Biochemist: The target is ATP-binding cassette sub-family F member 3-like, from Pollicipes pollicipes.

Target sequence: MAARIVRDAFPHMDEDLFQYVEGVLDSGEEFESGDDVYEAIGGIVEQVAGDDSEHVVRLLCDRVMAQLRVSAPDGHQVANGGRKRLEGA

Starting minibinder: PSRVILITVKIYDGDELLDSFTAQIPEEDARKVLRQLKRMEKFLRRKGLRIVVTVDEDAPEEEFEELSAEDVIRMLARILFRILRRRRRR

Structure prediction before any mutation:
Amino acid sequence: MAARIVRDAFPHMDEDLFQYVEGVLDSGEEFESGDDVYEAIGGIVEQVAGDDSEHVVRLLCDRVMAQLRVSAPDGHQVANGGRKRLEGA
Amino acid sequence: PSRVILITVKIYDGDELLDSFTAQIPEEDARKVLRQLKRMEKFLRRKGLRIVVTVDEDAPEEEFEELSAEDVIRMLARILFRILRRRRRR
């Protein structure tokens, strides 16, 4: 599912390049930060995003990392996706 | 020591050399470059391609400019793009 973030940002991305990105993100590698994701896929994504796109691609990689944390096998919803207890109203 | 190393990457389809790349990188950057090469190897193997990596620490030649790991990773991305484009023309 994390690779979908890349597809959604660049819907016209070359399918073979997307398969590489998807393969890296689904490989079971442990990524610790958006910088790790950028190091792994950033150069490929920049081929699609064009010149002067590093900032945009790094932000994309941060979003990918956030999704990877949610999807990790032993990652519970650390963002406390449970409801805040709303009393009344 | 903090020296440069020479890395040569060759990508084959069977016995046919599709592309190659040689660069000098700082020794402390080798881990990042090798990690990226492992990612590429897994992908290329799925496509039926083979990658060969050679590392030389003994006598780096000055005729290769020293590149950072980030520069090498960008060059590897370009090589991957070129190979994938060529195979799509079928």

Structural biologist: Every structure and outcome here is a computed prediction, and no binding has been measured in an assay.

Biochemist: What happens with F43M in the binder's first helix and E70L in its second?

Structural biologist: That mutant scores far below the starting design. F43 lies against the target's Q19 and Y20, while E70 only grazes its Y38 and R58. The mutant has no reliable pose, so its contacts can't be read. Losing an aromatic partner for Y20 may be costly, but the swaps aren't separated here.

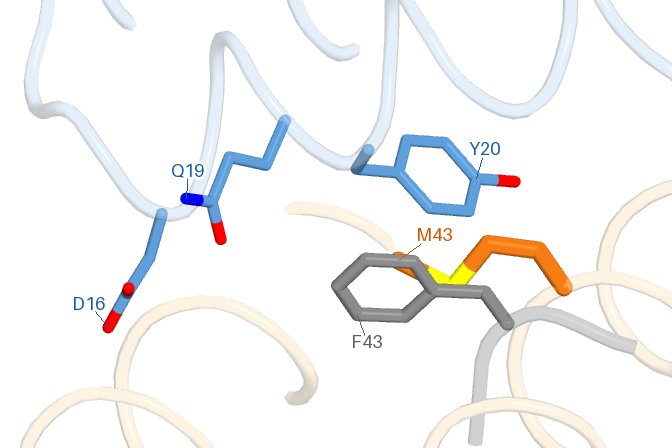
F43M near target D16, Q19 and Y20, with the old side chain gray, the new one orange and target residues blue. Only one of the repeated predictions is pictured each time, with dashes for its possible hydrogen bonds; some don't hold up in repeat predictions, and the text doesn't count them.

Biochemist: And E70L paired with F81M, also in the second helix?

Structural biologist: It scores above the start and becomes the working design. F81 rests on target L17, and the flexible methionine reaches D14 as well. L70 only brushes target Y38, while binder I73 gains contact with target G43. Neither swap can take sole credit, though carrying E70L here makes F43M the likelier cause of the earlier drop.

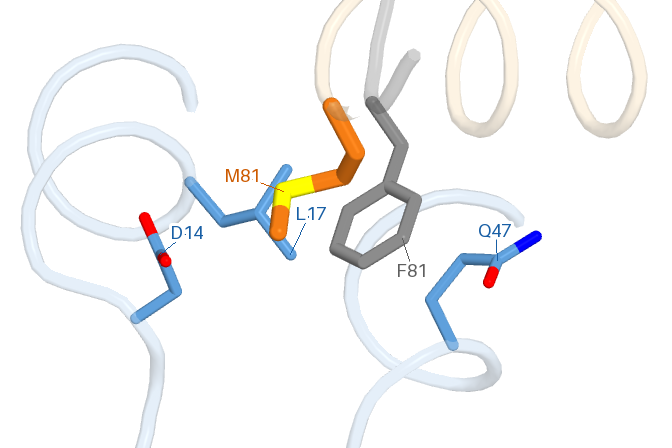
F81M with target D14, L17 and Q47.

Biochemist: What about I73L alone, along the same helix?

Structural biologist: The mutant scores above the working design and replaces it. Isoleucine meets only target G43, whereas leucine settles against I41, G43 and I44, although binder M81 loses target D14. Leucine branches farther from the backbone, which probably suits the hydrophobic surface around that glycine.

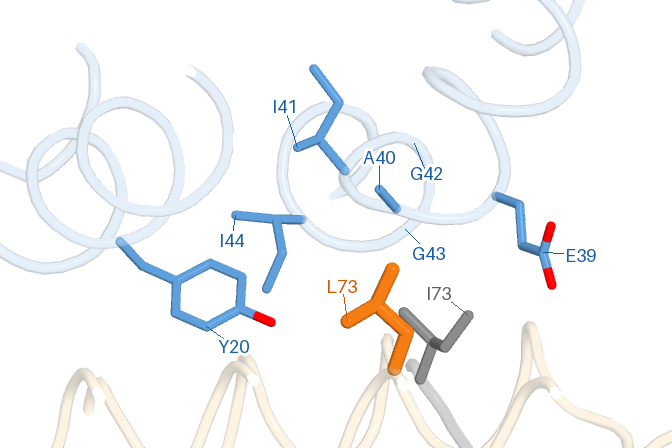
I73L with target Y20 and E39 through I44.

Biochemist: Suppose we combine R39I in the first helix with L84K in the second.

Structural biologist: The pair scores far below the working design. R39 lies along target Y20, V24 and A40 and forms a salt bridge with E29, while L84 leans on target D16. No dependable pose emerges for the mutant. Isoleucine can't supply arginine's reach or charge, and lysine might seem to suit D16, but neither effect can be judged separately.

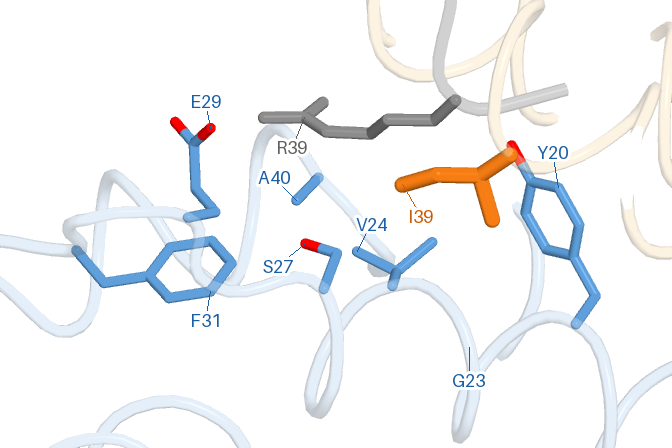
R39I with target Y20, G23, V24, S27, E29, F31 and A40.

Biochemist: How do K32N in the first helix and R78T in the second fare?

Structural biologist: They score below the working design. K32 sits against target E39, but the asparagine hydrogen-bonds to Q47 instead. Position 78 goes from skimming target Q47 to skimming D16. Binder L80 gains target Y20, while binder K47 loses a salt bridge to D16. Removing two positive charges may be unhelpful against such an acidic target.

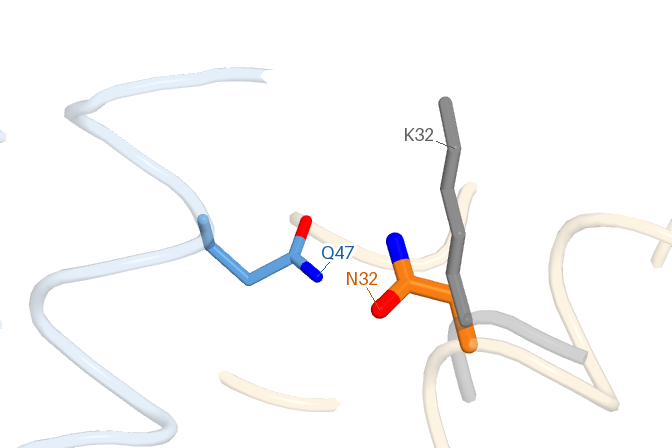
K32N with target Q47, the earlier binder superimposed on the mutant's pose.

Biochemist: What of L18V, in the binder's second strand, with R74K in the second helix?

Structural biologist: This one scores above the working design, so both swaps are carried forward. Position 18 makes no lasting target contact with either side chain. R74 touches target G43 and pairs with E46; lysine keeps both interactions and also lies against E46 and Q47. Binder M81 regains target D14. The slimmer lysine may fit more snugly, though L18V could contribute indirectly.

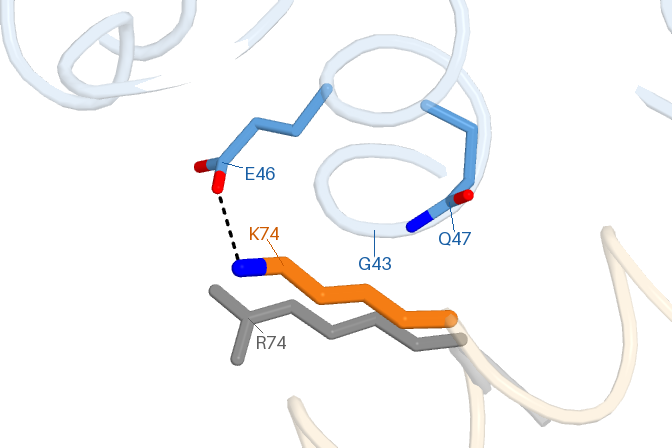
R74K with target G43, E46 and Q47.

Biochemist: Now take K32R and M40Y in the first helix, plus D71T in the second.

Structural biologist: Together they score far below the working design. R32 makes a salt bridge with target E39, Y40 adds target I44 to methionine's contact with Y20, and position 71 stays off the interface. Binder Q36 trades a hydrogen bond to the target's E39 backbone for bonds to Y20 and the A40 backbone. But binder L73 loses target I41 and G43, so the bulky tyrosine may be disturbing the packing nearby.

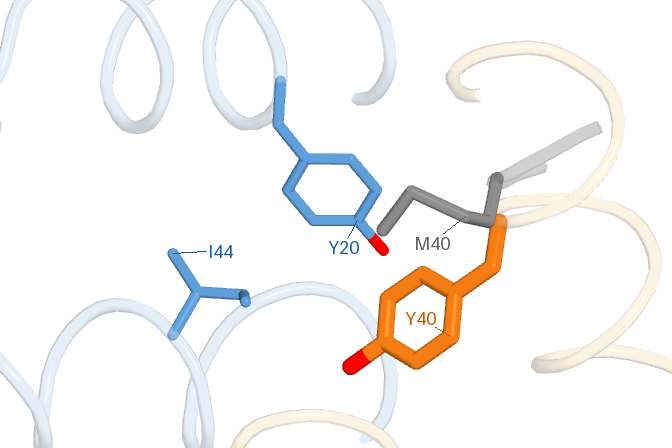
M40Y with target Y20 and I44.

Biochemist: And K42R in the first helix, with the loop swaps E66V and R90Q?

Structural biologist: That combination scores above the working design and takes its place. K42 has no persistent contact, and arginine only just reaches target G23, V24 and S27. Positions 66 and 90 make no stable contact before or after. The contacts don't really explain this gain.

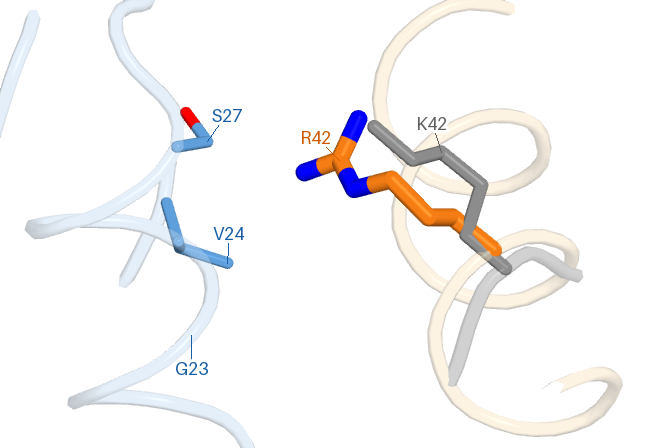
K42R with target G23, V24 and S27.

Biochemist: What does K47L do by itself, farther along the first helix?

Structural biologist: It scores far below the working design. K47 hydrogen-bonds to target Q19, which leucine's side chain can't do, and the leucine finds no stable partner. The pose shifts, with binder K74 losing its packing on target E46 and binder A77 losing I44 and Q47. The lysine's polar tip seems to help position the whole binder.

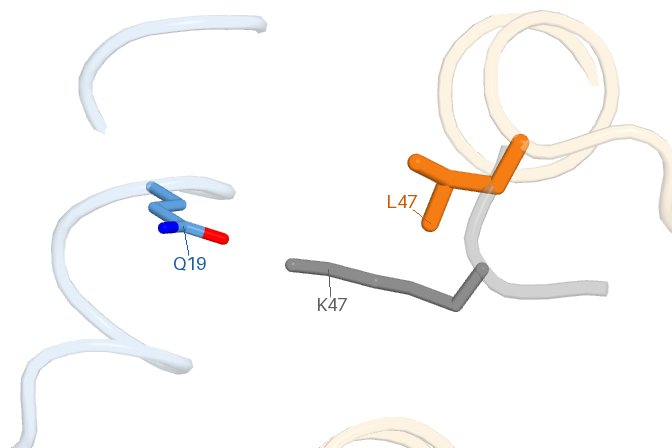
K47L with target Q19.

Biochemist: How about M40Y with L80M, in the second helix?

Structural biologist: Far below the working design is where that mutant scores. M40 rests on target Y20, and L80 on L17 and Y20, so both swaps alter the packing around the same ring. The new pose is too uncertain to interpret. Both mutants with M40Y drop steeply, which casts suspicion on the tyrosine without clearing L80M.

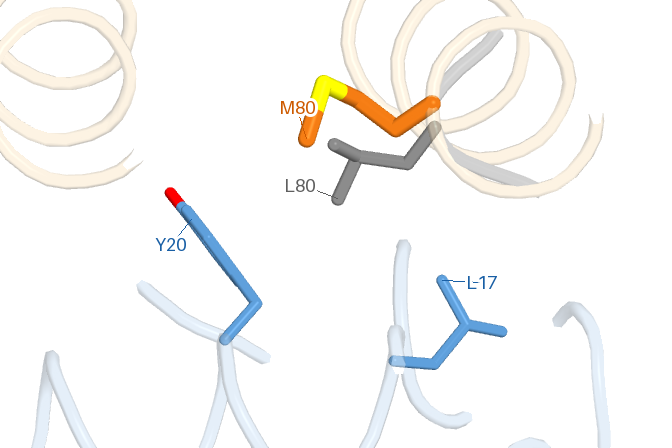
L80M with target L17 and Y20, the mutant superimposed on the earlier design's pose.

Biochemist: What if K32R comes with L84V?

Structural biologist: The mutant scores far below the working design. The binder docks differently, with R32 pairing with target D51 where K32 touched E39. L84 lies against target D16, but valine has no lasting contact. It may be too short, and its branching next to the backbone is less comfortable in a helix.

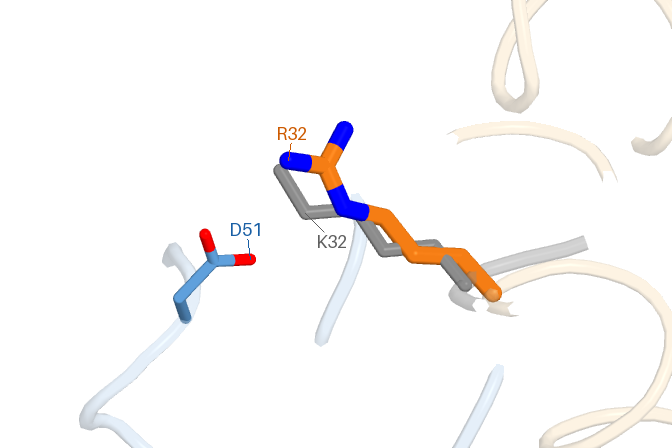
K32R with target D51, the earlier binder superimposed on the mutant's pose.

Biochemist: And Q36L alone, in the first helix?

Structural biologist: It scores far below the working design. Q36 only lightly touches target Y20 and E39, whereas leucine lands on G43 in a different pose. Such light contact hardly explains the drop. In the starting design, though, Q36 hydrogen-bonds to target Y20 and the A40 backbone, so this spot may need a polar group.

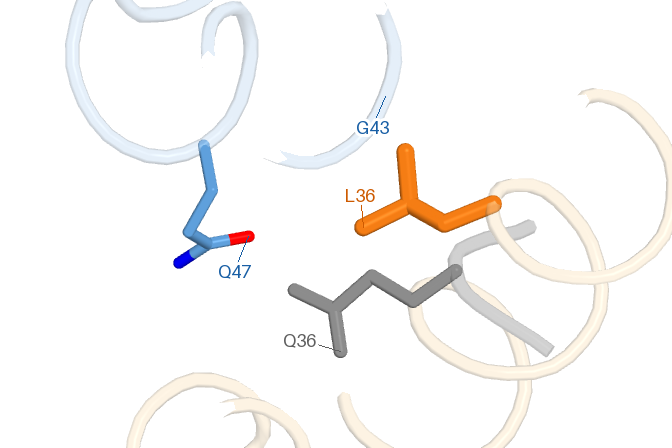
Q36L with target G43 and Q47, the earlier binder superimposed on the mutant's pose.

Biochemist: What does K32R do on its own?

Structural biologist: It scores about level with the working design, which keeps its lysine. Either long, positive side chain rests against target E39. That suggests the earlier drops involving K32R owe more to its companions, L84V in one mutant and M40Y or D71T in the other.

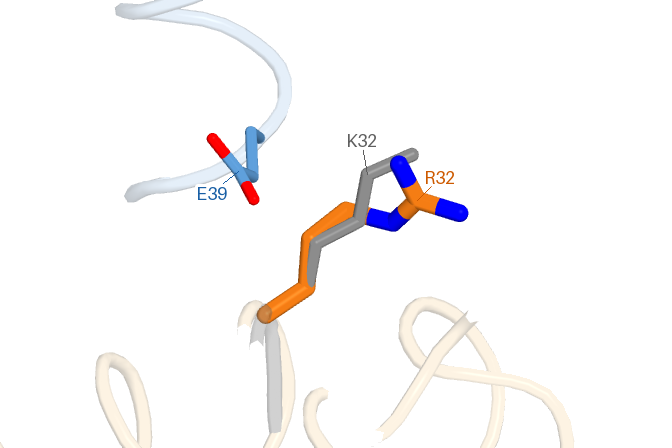
K32R with target E39.

Biochemist: What about R35A, a helical turn away?

Structural biologist: That swap scores far below the working design. R35 forms a salt bridge with target E39; alanine makes no stable contact, and the binder adopts another pose. The charge pair probably helps anchor the first helix.

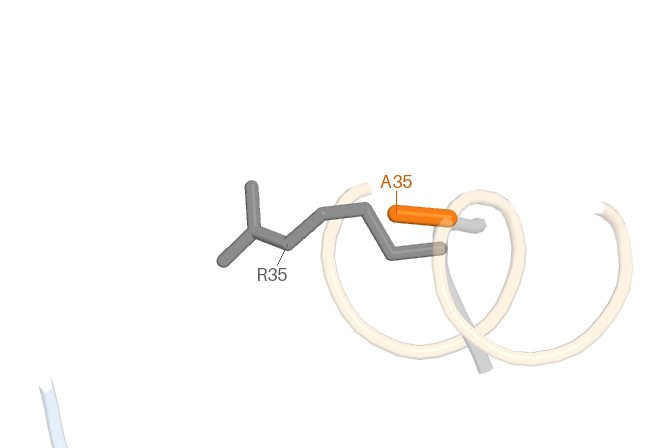
R35A, the earlier binder superimposed on the mutant's pose, with no target residue close enough to draw.

Biochemist: And R35L together with L84I?

Structural biologist: They score far below the working design. The salt bridge to target E39 and the packing on target D16 both vanish in a changed pose. Leucine at 35 offers more bulk than alanine but still no charge, and isoleucine at 84 branches near the backbone as valine does. Either could be responsible.

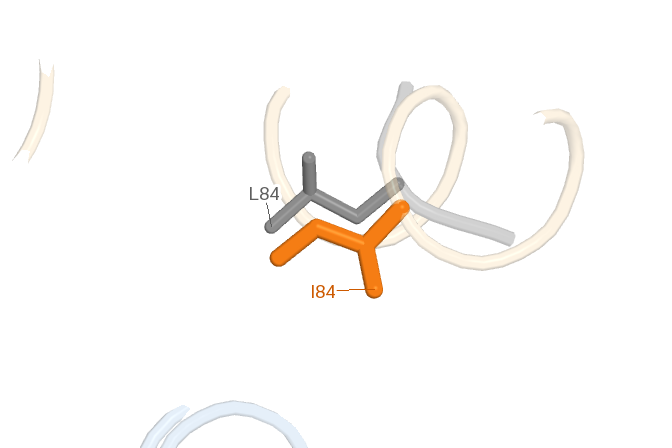
L84I, the earlier binder superimposed on the mutant's pose, with no target residue close enough to draw.

Biochemist: How does M40E fare alone?

Structural biologist: It scores far below the working design. Methionine packs against target Y20, while glutamate, in a different pose, merely brushes Y20 and the stretch from E39 to I44. A negative charge probably sits poorly on this largely nonpolar patch of an acidic protein. Alongside the tyrosine mutants, this suggests position 40 suits something hydrophobic and slender.

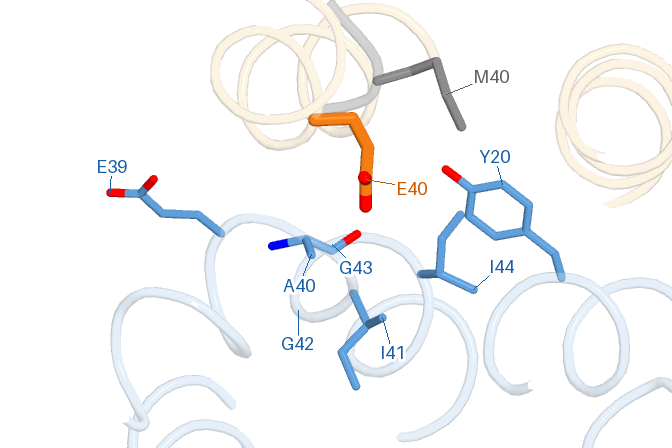
M40E with target Y20 and E39 through I44, the earlier binder superimposed on the mutant's pose.

Biochemist: Which design comes out best overall?

Structural biologist: The one carrying L18V, K42R, E66V, E70L, I73L, R74K, F81M and R90Q. It scores far above the start, and its interface is predicted with confidence.

Final sequence: PSRVILITVKIYDGDELVDSFTAQIPEEDARKVLRQLKRMERFLRRKGLRIVVTVDEDAPEEEFEVLSALDVLKMLARILMRILRRRRRQ

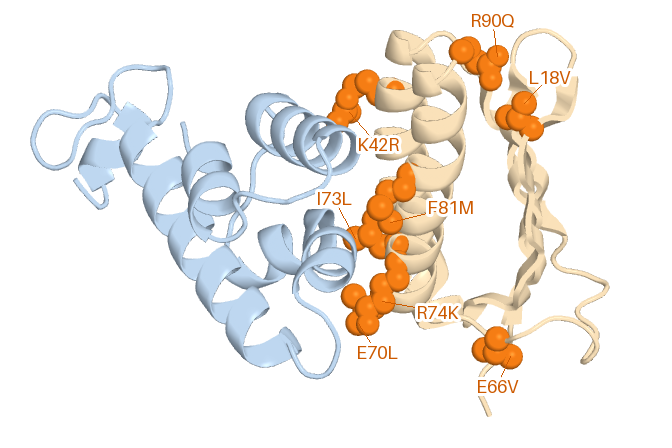
The whole final complex, with the target pale blue, the binder pale orange and side chains that differ from the start as orange spheres.

Biochemist: So what does this target want from a binder?

Structural biologist: The predictions favor two helices presenting a hydrophobic center with positive charges around it. Binder M40, F43 and L80 gather around target Y20, with L80 and M81 covering L17. Binder L73 and the small A77 meet target I44, and L70 rests on Y38. Leucine over isoleucine at 73 is the one gain traced to a single swap.

Around that center, they favor long, positive side chains. Binder R35 pairs with target E39, R39 with E29, K74 with E46, R85 with D14 and R88 with D16, while K47 hydrogen-bonds to Q19. Lysine and arginine serve about equally at binder position 32.

The clearest things to avoid in the binder are losing the arginine at 35, putting leucine at 36 or 47, and placing an acid at 40. The predictions also lean against tyrosine at 40, methionine at 43, isoleucine at 39 and replacing L84, though those swaps appear only in combination with others.